Researcher: The target is a DUF7736 domain-containing protein from Kitasatospora: MTTRVFPLADILSVTTEKLLSRRRMDGVADLLNWMTGDRLEIWQMLRASDECEAALVQQHPFLAGLKPPQAPDRAELYAWLVEAERVHGEQLEVAALTNWVSQDPAVELLDRIHLAKLAVQECP

The starting nanobody, numbered sequentially, is: QVQLVESGGGLVQAEGSLRLSCLVSGDTLSFYPAGWYRQAPGKQREFVARISYSGRTKYADSVRGRFTISKDNSKKTLYLQMGSLQPEDTAVYYCRLGRWLAYWGQGTQVTVSS

A model of the two together, with the target as the first chain:
């Protein structure tokens, strides 16, 4: 199984709701593109992040228990990240997904718009 | 501009139930993960529950088994069903839409009396 090493901060940006990557969204995009084998547009990253989050927790179960402070100031969040890196390492090996379904970005965007319009227009 | 409006809060006795609603403007509930946070007096806002784009749910340990998050895209509404309520669940509950960048509602008060 082929793996690539990624910063824990990039990985935690996918497994939490906090943008922790020191490369910000570039780090998140790098991780998601590698795990999917794709060149994702921003709107595709939401689907990718859902699937990659589950896979990352499966590959590294300790991630399930790594929950940052909910409303930290920047210093609190940074201290939490540094402690997580001390305990678990600054980098982890990451395996790609085996079941990612690539979609044309324009098709995926139109499908999301179409589903949103159906939800507005139809009464159940 | 995205607007989130919470409702359904109120006063309830311990062991009681409430259902919170969050009405989401436009088509945005279908596009983003959504969730609930809460803030008790003198405490920081804390995570309660989240539903992902694909429908996968996550819960804080303190509410697992008692609370259920769901959504109805046709009604543009996110829900939080709260059961077995305890006084420590007393808080302002906030609706949140998004993952890394997020929109917040104004909050609805839940008060659980003993």
């Amino acid at each position: 199984m082929t793996t690539r090493v990624f910063p824990l901060a990039d990985i935690l940006s996918v497994t939490t709701e906090k943008l922790l990557s020191r490369r910000r969204m570039d780090g998140v995009a790098d991780l998601l593109n590698w795990m999917t084998g794709d060149r994702l547009e921003i709107w595709q990253m939401l689907r990718a992040s859902d699937e990659c989050e589950a896979a990352l927790v499966q590959q590294h179960p300790f991630l399930a228990g790594l929950k940052p402070p909910q409303a930290p100031d920047r210093a609190e969040l940074y201290a939490w990240l540094v402690e997580a890196e001390r305990v678990h390492g600054e980098q982890l090996e990451v395996a790609a997904l085996t079941n990612w379904v690539s979609q044309d970005p324009a098709v995926e965007l139109l499908d999301r718009i179409h589903l949103a319009k159906l939800a507005v227009q139809e009464c159940p | 501009q995205v607007q989130l409006v919470e409702s359904g809060g109120g006063l309830v006795q311990a062991e009681g139930s409430l259902r919170l609603s969050c009405l989401v403007s436009g088509d945005t509930l279908s596009f983003y993960p959504a969730g609930w946070y809460r803030q008790a007096p003198g405490k920081q806002r804390e995570f309660v529950a989240r539903i992902s784009y694909s429908g996968r749910t996550k819960y804080a340990d303190s509410v697992r088994g008692r609370f259920t998050i769901s959504k109805d895209n046709s009604k543009k509404t996110l829900y939080l069903q709260m059961g077995s309520l305890q006084p420590e669940d007393t808080a302002v509950y906030y609706c949140r839409l998004g993952r890394w960048l997020a929109y917040w509602g104004q909050g609805t008060q839940v008060t659980v009396s003993s």

Modeller: All structures and binding changes here are computed, not measured.

Researcher: The first design is Tyr53→Phe + Lys58→Ile, in CDR2. Tyr53 lies against target Arg47 and Arg112 and hydrogen-bonds to Asp50 and Arg112, while Lys58 pairs with target Glu53. Does this favour binding or disfavour it?

Modeller: The prediction disfavours it, so the starting design remains the parent. No reliable pose emerges. Losing the hydroxyl, the charge or both could be responsible.

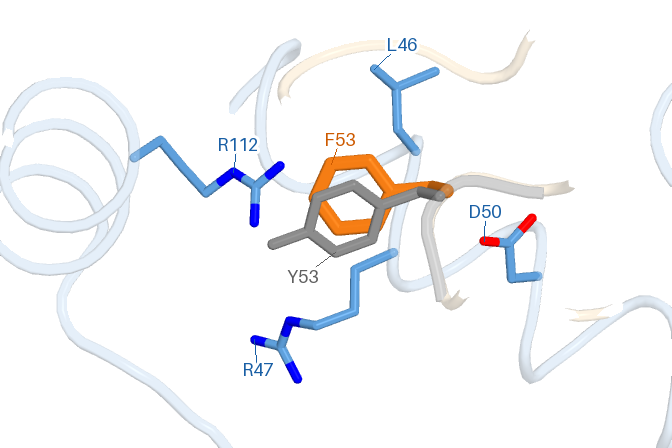
Tyr53→Phe beside target Leu46, Arg47, Asp50 and Arg112, with the old side chain gray, the new one orange and the target's residues blue. Each close-up shows one of several predicted models, with close polar atoms joined by dashes; the text goes by what most predictions agree on, which may be fewer bonds.

Researcher: In CDR3, Arg99 hydrogen-bonds to target Val14's backbone, rests on Leu46 and Ser49, and forms salt bridges with Asp50 and Glu53. Does Arg99→Lys enhance binding?

Modeller: Yes, predicted binding improves, and this becomes the parent. Lysine gives up the salt bridges but keeps the backbone bond, packs against target Val14 and hydrogen-bonds to Ser49. Its smaller charged tip may fit here better.

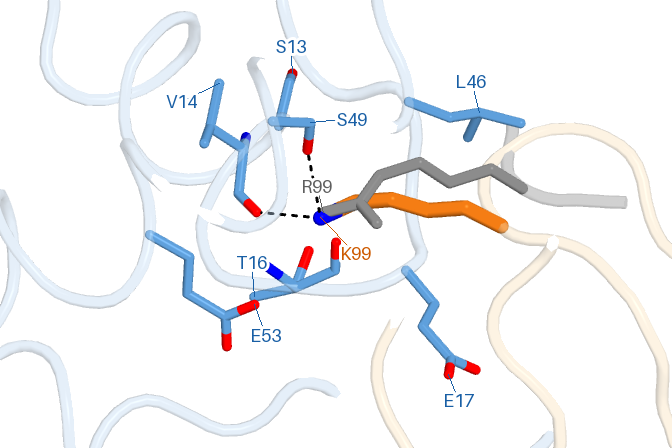
Arg99→Lys with target Val14, Leu46, Ser49 and Glu53.

Researcher: Binder Gly26, in CDR1, has no lasting contact, and Arg50, in CDR2, pairs with target Glu17 and Glu53. Does Gly26→Gln + Arg50→Lys damage the interface?

Modeller: No, predicted binding holds, and the parent stays. Gln26 makes no lasting contact either, and Lys50 pairs only with target Glu17, suggesting that its link to Glu53 is dispensable.

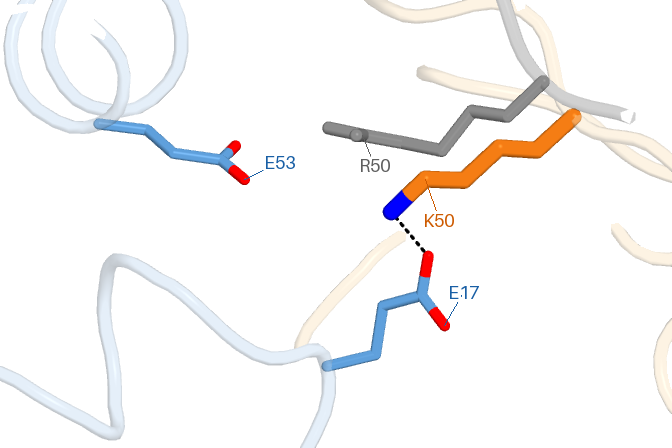
Arg50→Lys near target Glu17 and Glu53.

Researcher: In the parent, Tyr53 rests on target Arg47 and Asp50. Does Gly26→Thr + Tyr53→His undermine what already works?

Modeller: Yes, it is predicted to, and neither mutation is kept. Thr26 stays off the target, while His53 retains target Arg47 but loses Asp50. That lost packing is a plausible cause, though threonine could also constrain CDR1.

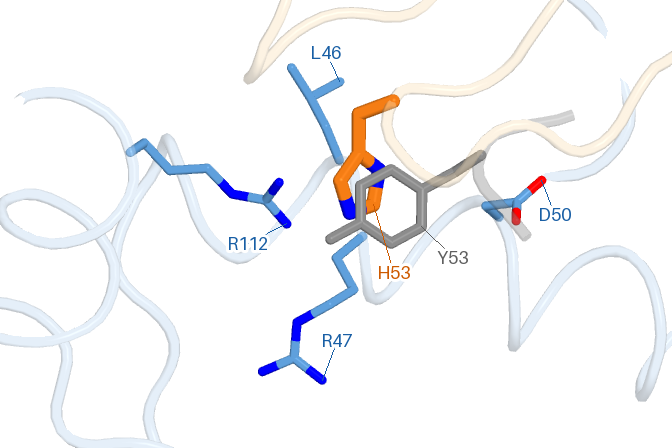
Tyr53→His with target Leu46, Arg47, Asp50 and Arg112.

Researcher: Phe31, in CDR1, only grazes target Leu46 and Arg112. Is Phe31→Arg an upgrade?

Modeller: No, more of a predicted sidegrade, so Phe31 stays. The new arginine lies against target Arg112, where added packing may be offset by like charges.

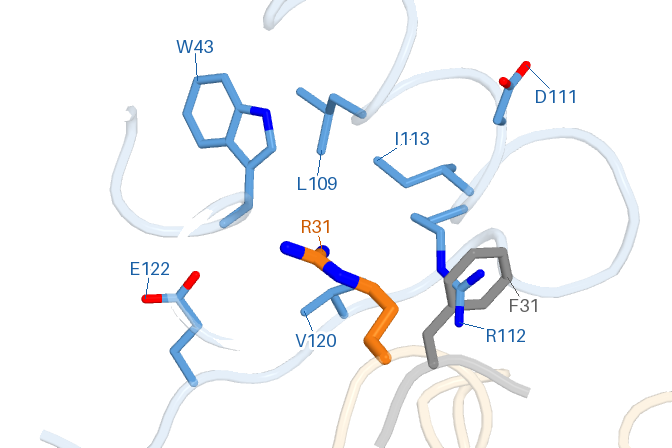
Phe31→Arg near target Trp43, Leu109, Arg112 and Ile113.

Researcher: Arg96, in CDR3, packs and forms a salt bridge with target Glu17. Would binding be better or worse after Tyr53→Lys + Arg96→Ala, which also replaces the ring against target Arg47 and Asp50?

Modeller: Far worse, by prediction, with no dependable pose, so it is dropped. Alanine cannot form the salt bridge, and lysine might be repelled by target Arg47. Their effects cannot be separated.

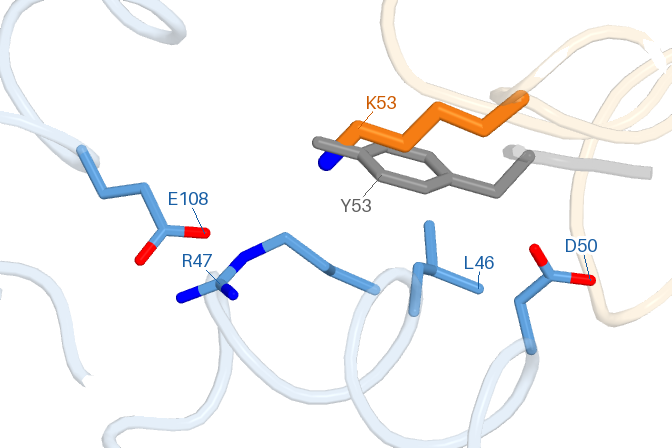
Tyr53→Lys, laid onto the parent's pose, with target Leu46, Arg47, Asp50 and Glu108.

Researcher: Ser54, in CDR2, hydrogen-bonds to target Asp50 through backbone and side chain. Does Ser54→Asp favour binding or disfavour it?

Modeller: The model disfavours it, and serine stays. Binder Phe31 gains contact with target Ile113, but the bonds from position 54 vanish. Aspartate puts a negative charge near target Asp50, probably trading attraction for repulsion.

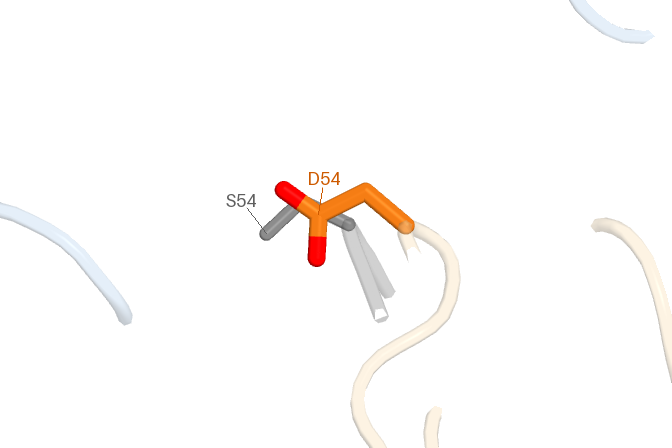
Ser54→Asp, with the parent laid onto the new pose and no target residue near enough to draw.

Researcher: Neighbouring Ser52 also hydrogen-bonds to target Asp50, which Tyr53 touches along with Arg47. Does Ser52→Phe + Tyr53→Thr enhance binding?

Modeller: No, predicted binding is about unaltered, and the parent stands. Phe52 rests on target Asp50, while Thr53 only brushes Arg47 and Arg112. Binder Ser54 loses its backbone bond to Asp50, and Lys99 its bond to Ser49. The new ring may compensate for these losses.

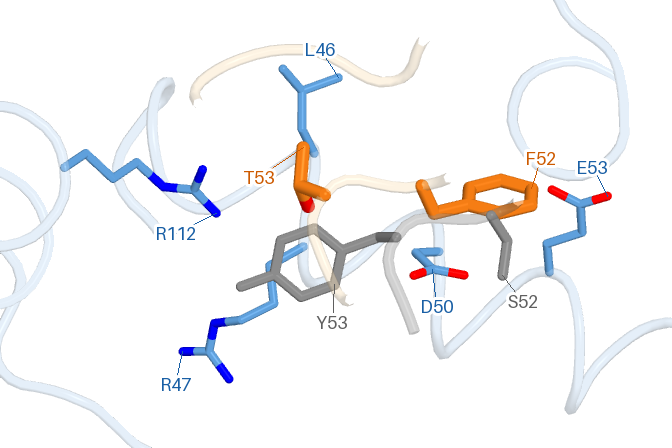
Ser52→Phe + Tyr53→Thr with target Leu46, Arg47, Asp50, Glu53 and Arg112.

Researcher: Pro33, in CDR1, sits against target Leu46, and Arg56, in CDR2, pairs with target Asp50. Does Pro33→Ser + Arg56→Ser damage the interface?

Modeller: Yes, predicted binding suffers, so both are discarded. Neither serine holds a contact, and binder Ser52 loses its bond to target Asp50. Small polar groups seem unable to replace the nonpolar packing and charge pairing together.

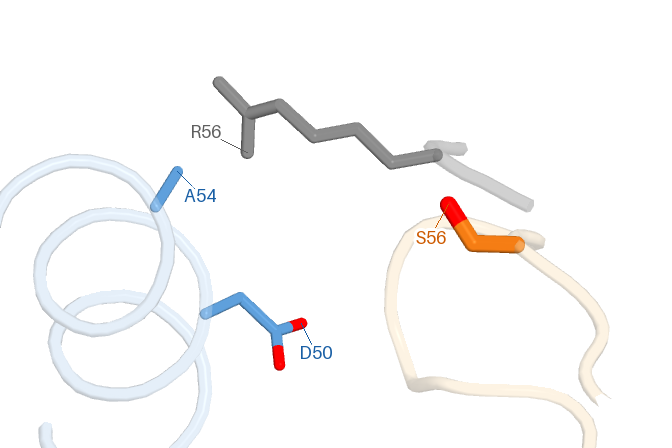
Arg56→Ser near target Asp50 and Ala54.

Researcher: Gly26→Asn + Tyr53→Trp changes the noncontacting glycine and enlarges the ring on target Arg47 and Asp50. Does it undermine the parent?

Modeller: Yes, in the prediction, and the parent is retained. Asn26 finds no steady partner. Trp53 lies against target Arg47 and Arg112 but leaves Asp50, so the larger ring may fit less well, though Asn26 could contribute.

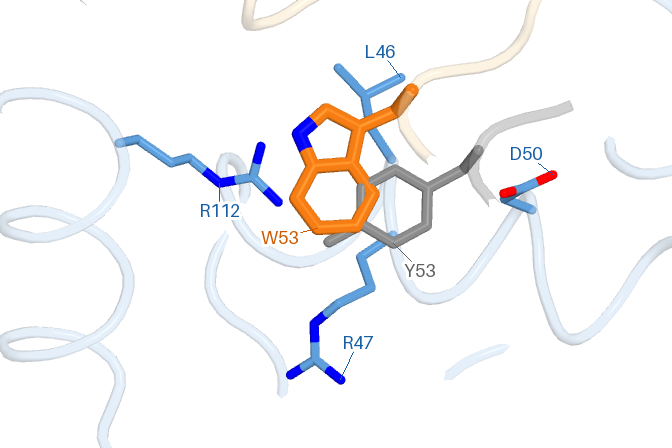
Tyr53→Trp with target Leu46, Arg47, Asp50 and Arg112.

Researcher: Is Tyr53→Lys + Ser54→His an upgrade? It replaces the ring on target Arg47 and Asp50, and the serine bonded to Asp50.

Modeller: No, a large predicted downgrade, and it is set aside. The pose is too uncertain to assign contacts. Both designs with Lys53 fare badly, which casts suspicion on it, but histidine might also crowd target Asp50.

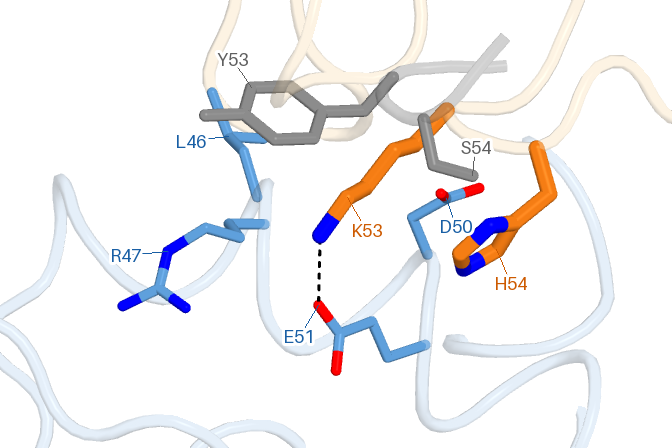
Tyr53→Lys + Ser54→His near target Leu46, Arg47, Asp50 and Glu51.

Researcher: Ser30, in CDR1, has no stable contact in the parent, while Ser54 bonds to target Asp50. Would binding be better or worse after Ser30→Ala + Ser54→Thr?

Modeller: Better, the model predicts, making this the parent. The pose shifts. Ala30 touches target Ala116 and bonds through its backbone to Arg112. Thr54 keeps the Asp50 bonds and adds packing on Arg47 and Asp50. Binder Phe31, Asp72 and Asn73 gain contact with target Ile113, Ala119 and Ala116, respectively. Threonine plausibly helps by adding a methyl while keeping the hydroxyl, but neither mutation alone can be credited.

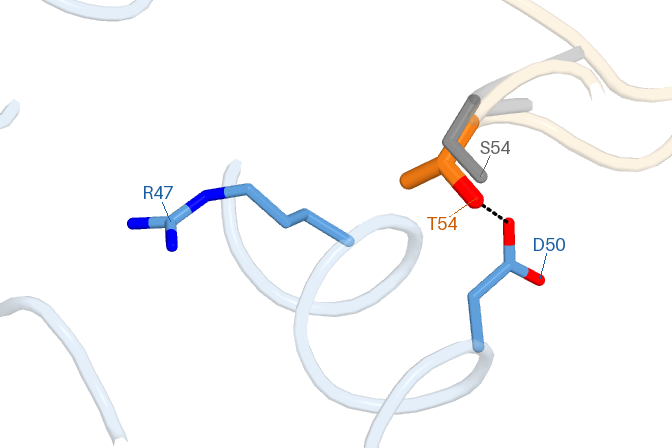
Ser54→Thr with target Arg47 and Asp50, the previous parent laid onto the new pose.

Researcher: Neither Thr57 in CDR2 nor Leu101 in CDR3 steadily touches the target. Does Thr57→Ile + Leu101→Glu favour binding or disfavour it?

Modeller: The prediction favours it, and both are carried forward. Neither new residue makes a steady contact, binder Lys71 approaches the like-charged target Arg112, and binder Asp72 leaves Ala119. These contacts do not explain the gain.

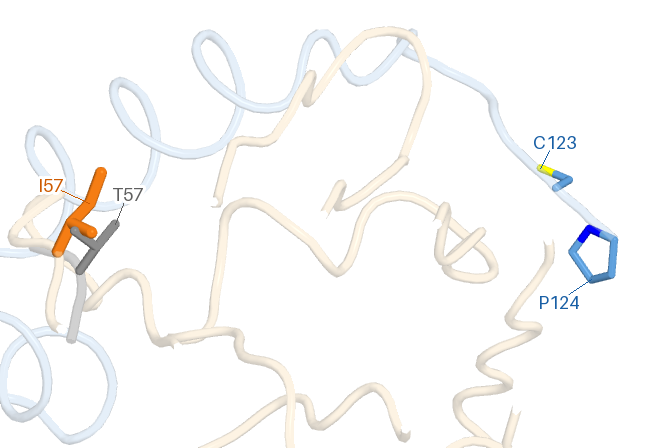
Thr57→Ile with target Cys123 and Pro124.

Researcher: Ser52 still hydrogen-bonds to target Asp50. Does Ser52→Phe alone enhance binding?

Modeller: No, computed binding is much the same, so serine remains. The ring's packing on target Asp50 apparently makes up for the lost bond.

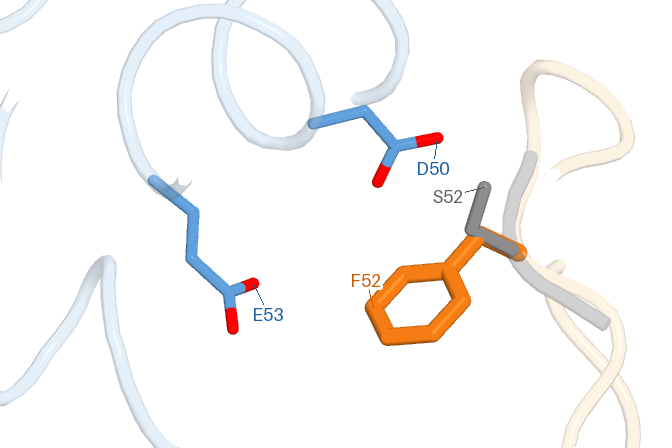
Ser52→Phe beside target Asp50 and Glu53.

Researcher: Ala30 contacts target Arg112 and Ala116. Tyr53 now nestles against target Leu46, Arg47 and Arg112, hydrogen-bonding to Asp50 and Arg112. Does Ala30→Leu + Tyr53→Glu damage the interface?

Modeller: Yes, predicted binding suffers greatly, and the parent stays. Leu30 keeps target Ala116 but loses the Arg112 bond. Glu53 of the binder touches Arg112 and bonds to Arg47's backbone, without a salt bridge to either. Binder Tyr32 gains Leu46, but Ser52's bond and Thr54's backbone bond to Asp50 disappear, as does Thr54's packing on Arg47. An acid near Asp50 may unsettle the loop, and leucine's bulk may contribute.

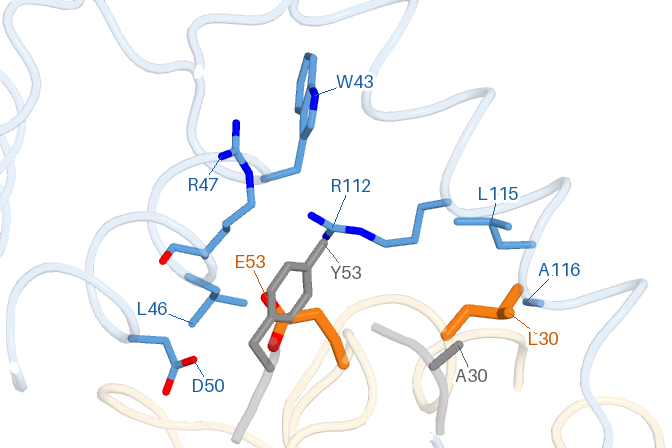
Ala30→Leu + Tyr53→Glu with target Leu46, Arg47, Asp50, Arg112 and Ala116.

Researcher: Arg56 bonds to target Asp50's backbone and pairs with Glu51. Trp100, in CDR3, bonds to target Ser13's backbone and sits among Leu19, Met25, Val28, Met45, Leu46 and Ser49. Does Arg56→Glu + Trp100→Phe undermine the parent?

Modeller: Yes, severely in the prediction, so neither is kept. Glu56 loses its contacts, while Phe100 loses target Ser13, Leu19 and Met45. Binder Arg96 gains a bond to Glu17's backbone, and Lys71 moves away from Arg112. Probably the reversed charge suits the acidic patch poorly, and the smaller ring, lacking tryptophan's NH, underfills the pocket. Either could dominate.

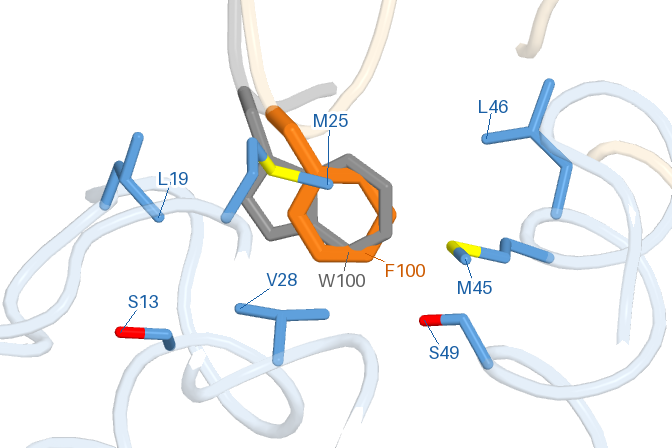
Trp100→Phe among target Ser13, Leu19, Met25, Val28, Met45, Leu46 and Ser49.

Researcher: Which design comes out best overall?

Modeller: The one with Ser30→Ala + Ser54→Thr + Thr57→Ile + Arg99→Lys + Leu101→Glu. It has a confidently modelled interface and is predicted to bind far better than the start.

Its sequence is: QVQLVESGGGLVQAEGSLRLSCLVSGDTLAFYPAGWYRQAPGKQREFVARISYTGRIKYADSVRGRFTISKDNSKKTLYLQMGSLQPEDTAVYYCRLGKWEAYWGQGTQVTVSS

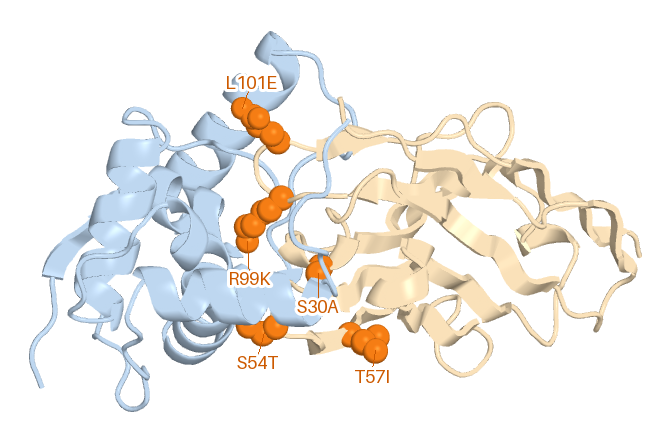
The whole final complex, target pale blue and binder pale orange, with side chains that differ from the start as orange spheres.

Researcher: What does this target want from a binder?

Modeller: The predictions favour Trp100 in the largely nonpolar pocket around target Met25 and Val28, with lysine over arginine at binder position 99. Target Glu17, Glu51 and Glu53 are met by positive side chains at binder positions 50, 96, 56 and 58. Target Asp50 suits a small hydroxyl-bearing residue at 54, while 52 accepts serine or phenylalanine. Tyrosine is the safest choice at 53, between target Arg47 and Arg112, although threonine is tolerated alongside Phe52. Binder Ala30, Phe31 and Pro33 add nonpolar packing on target Ala116, Ile113 and Leu46, respectively.

The predictions argue most directly against an acid at binder position 54. With less certainty, since these mutations come in pairs, they also discourage either charge at 53, removing the positive charge at 56, 58 or 96, and shrinking Trp100.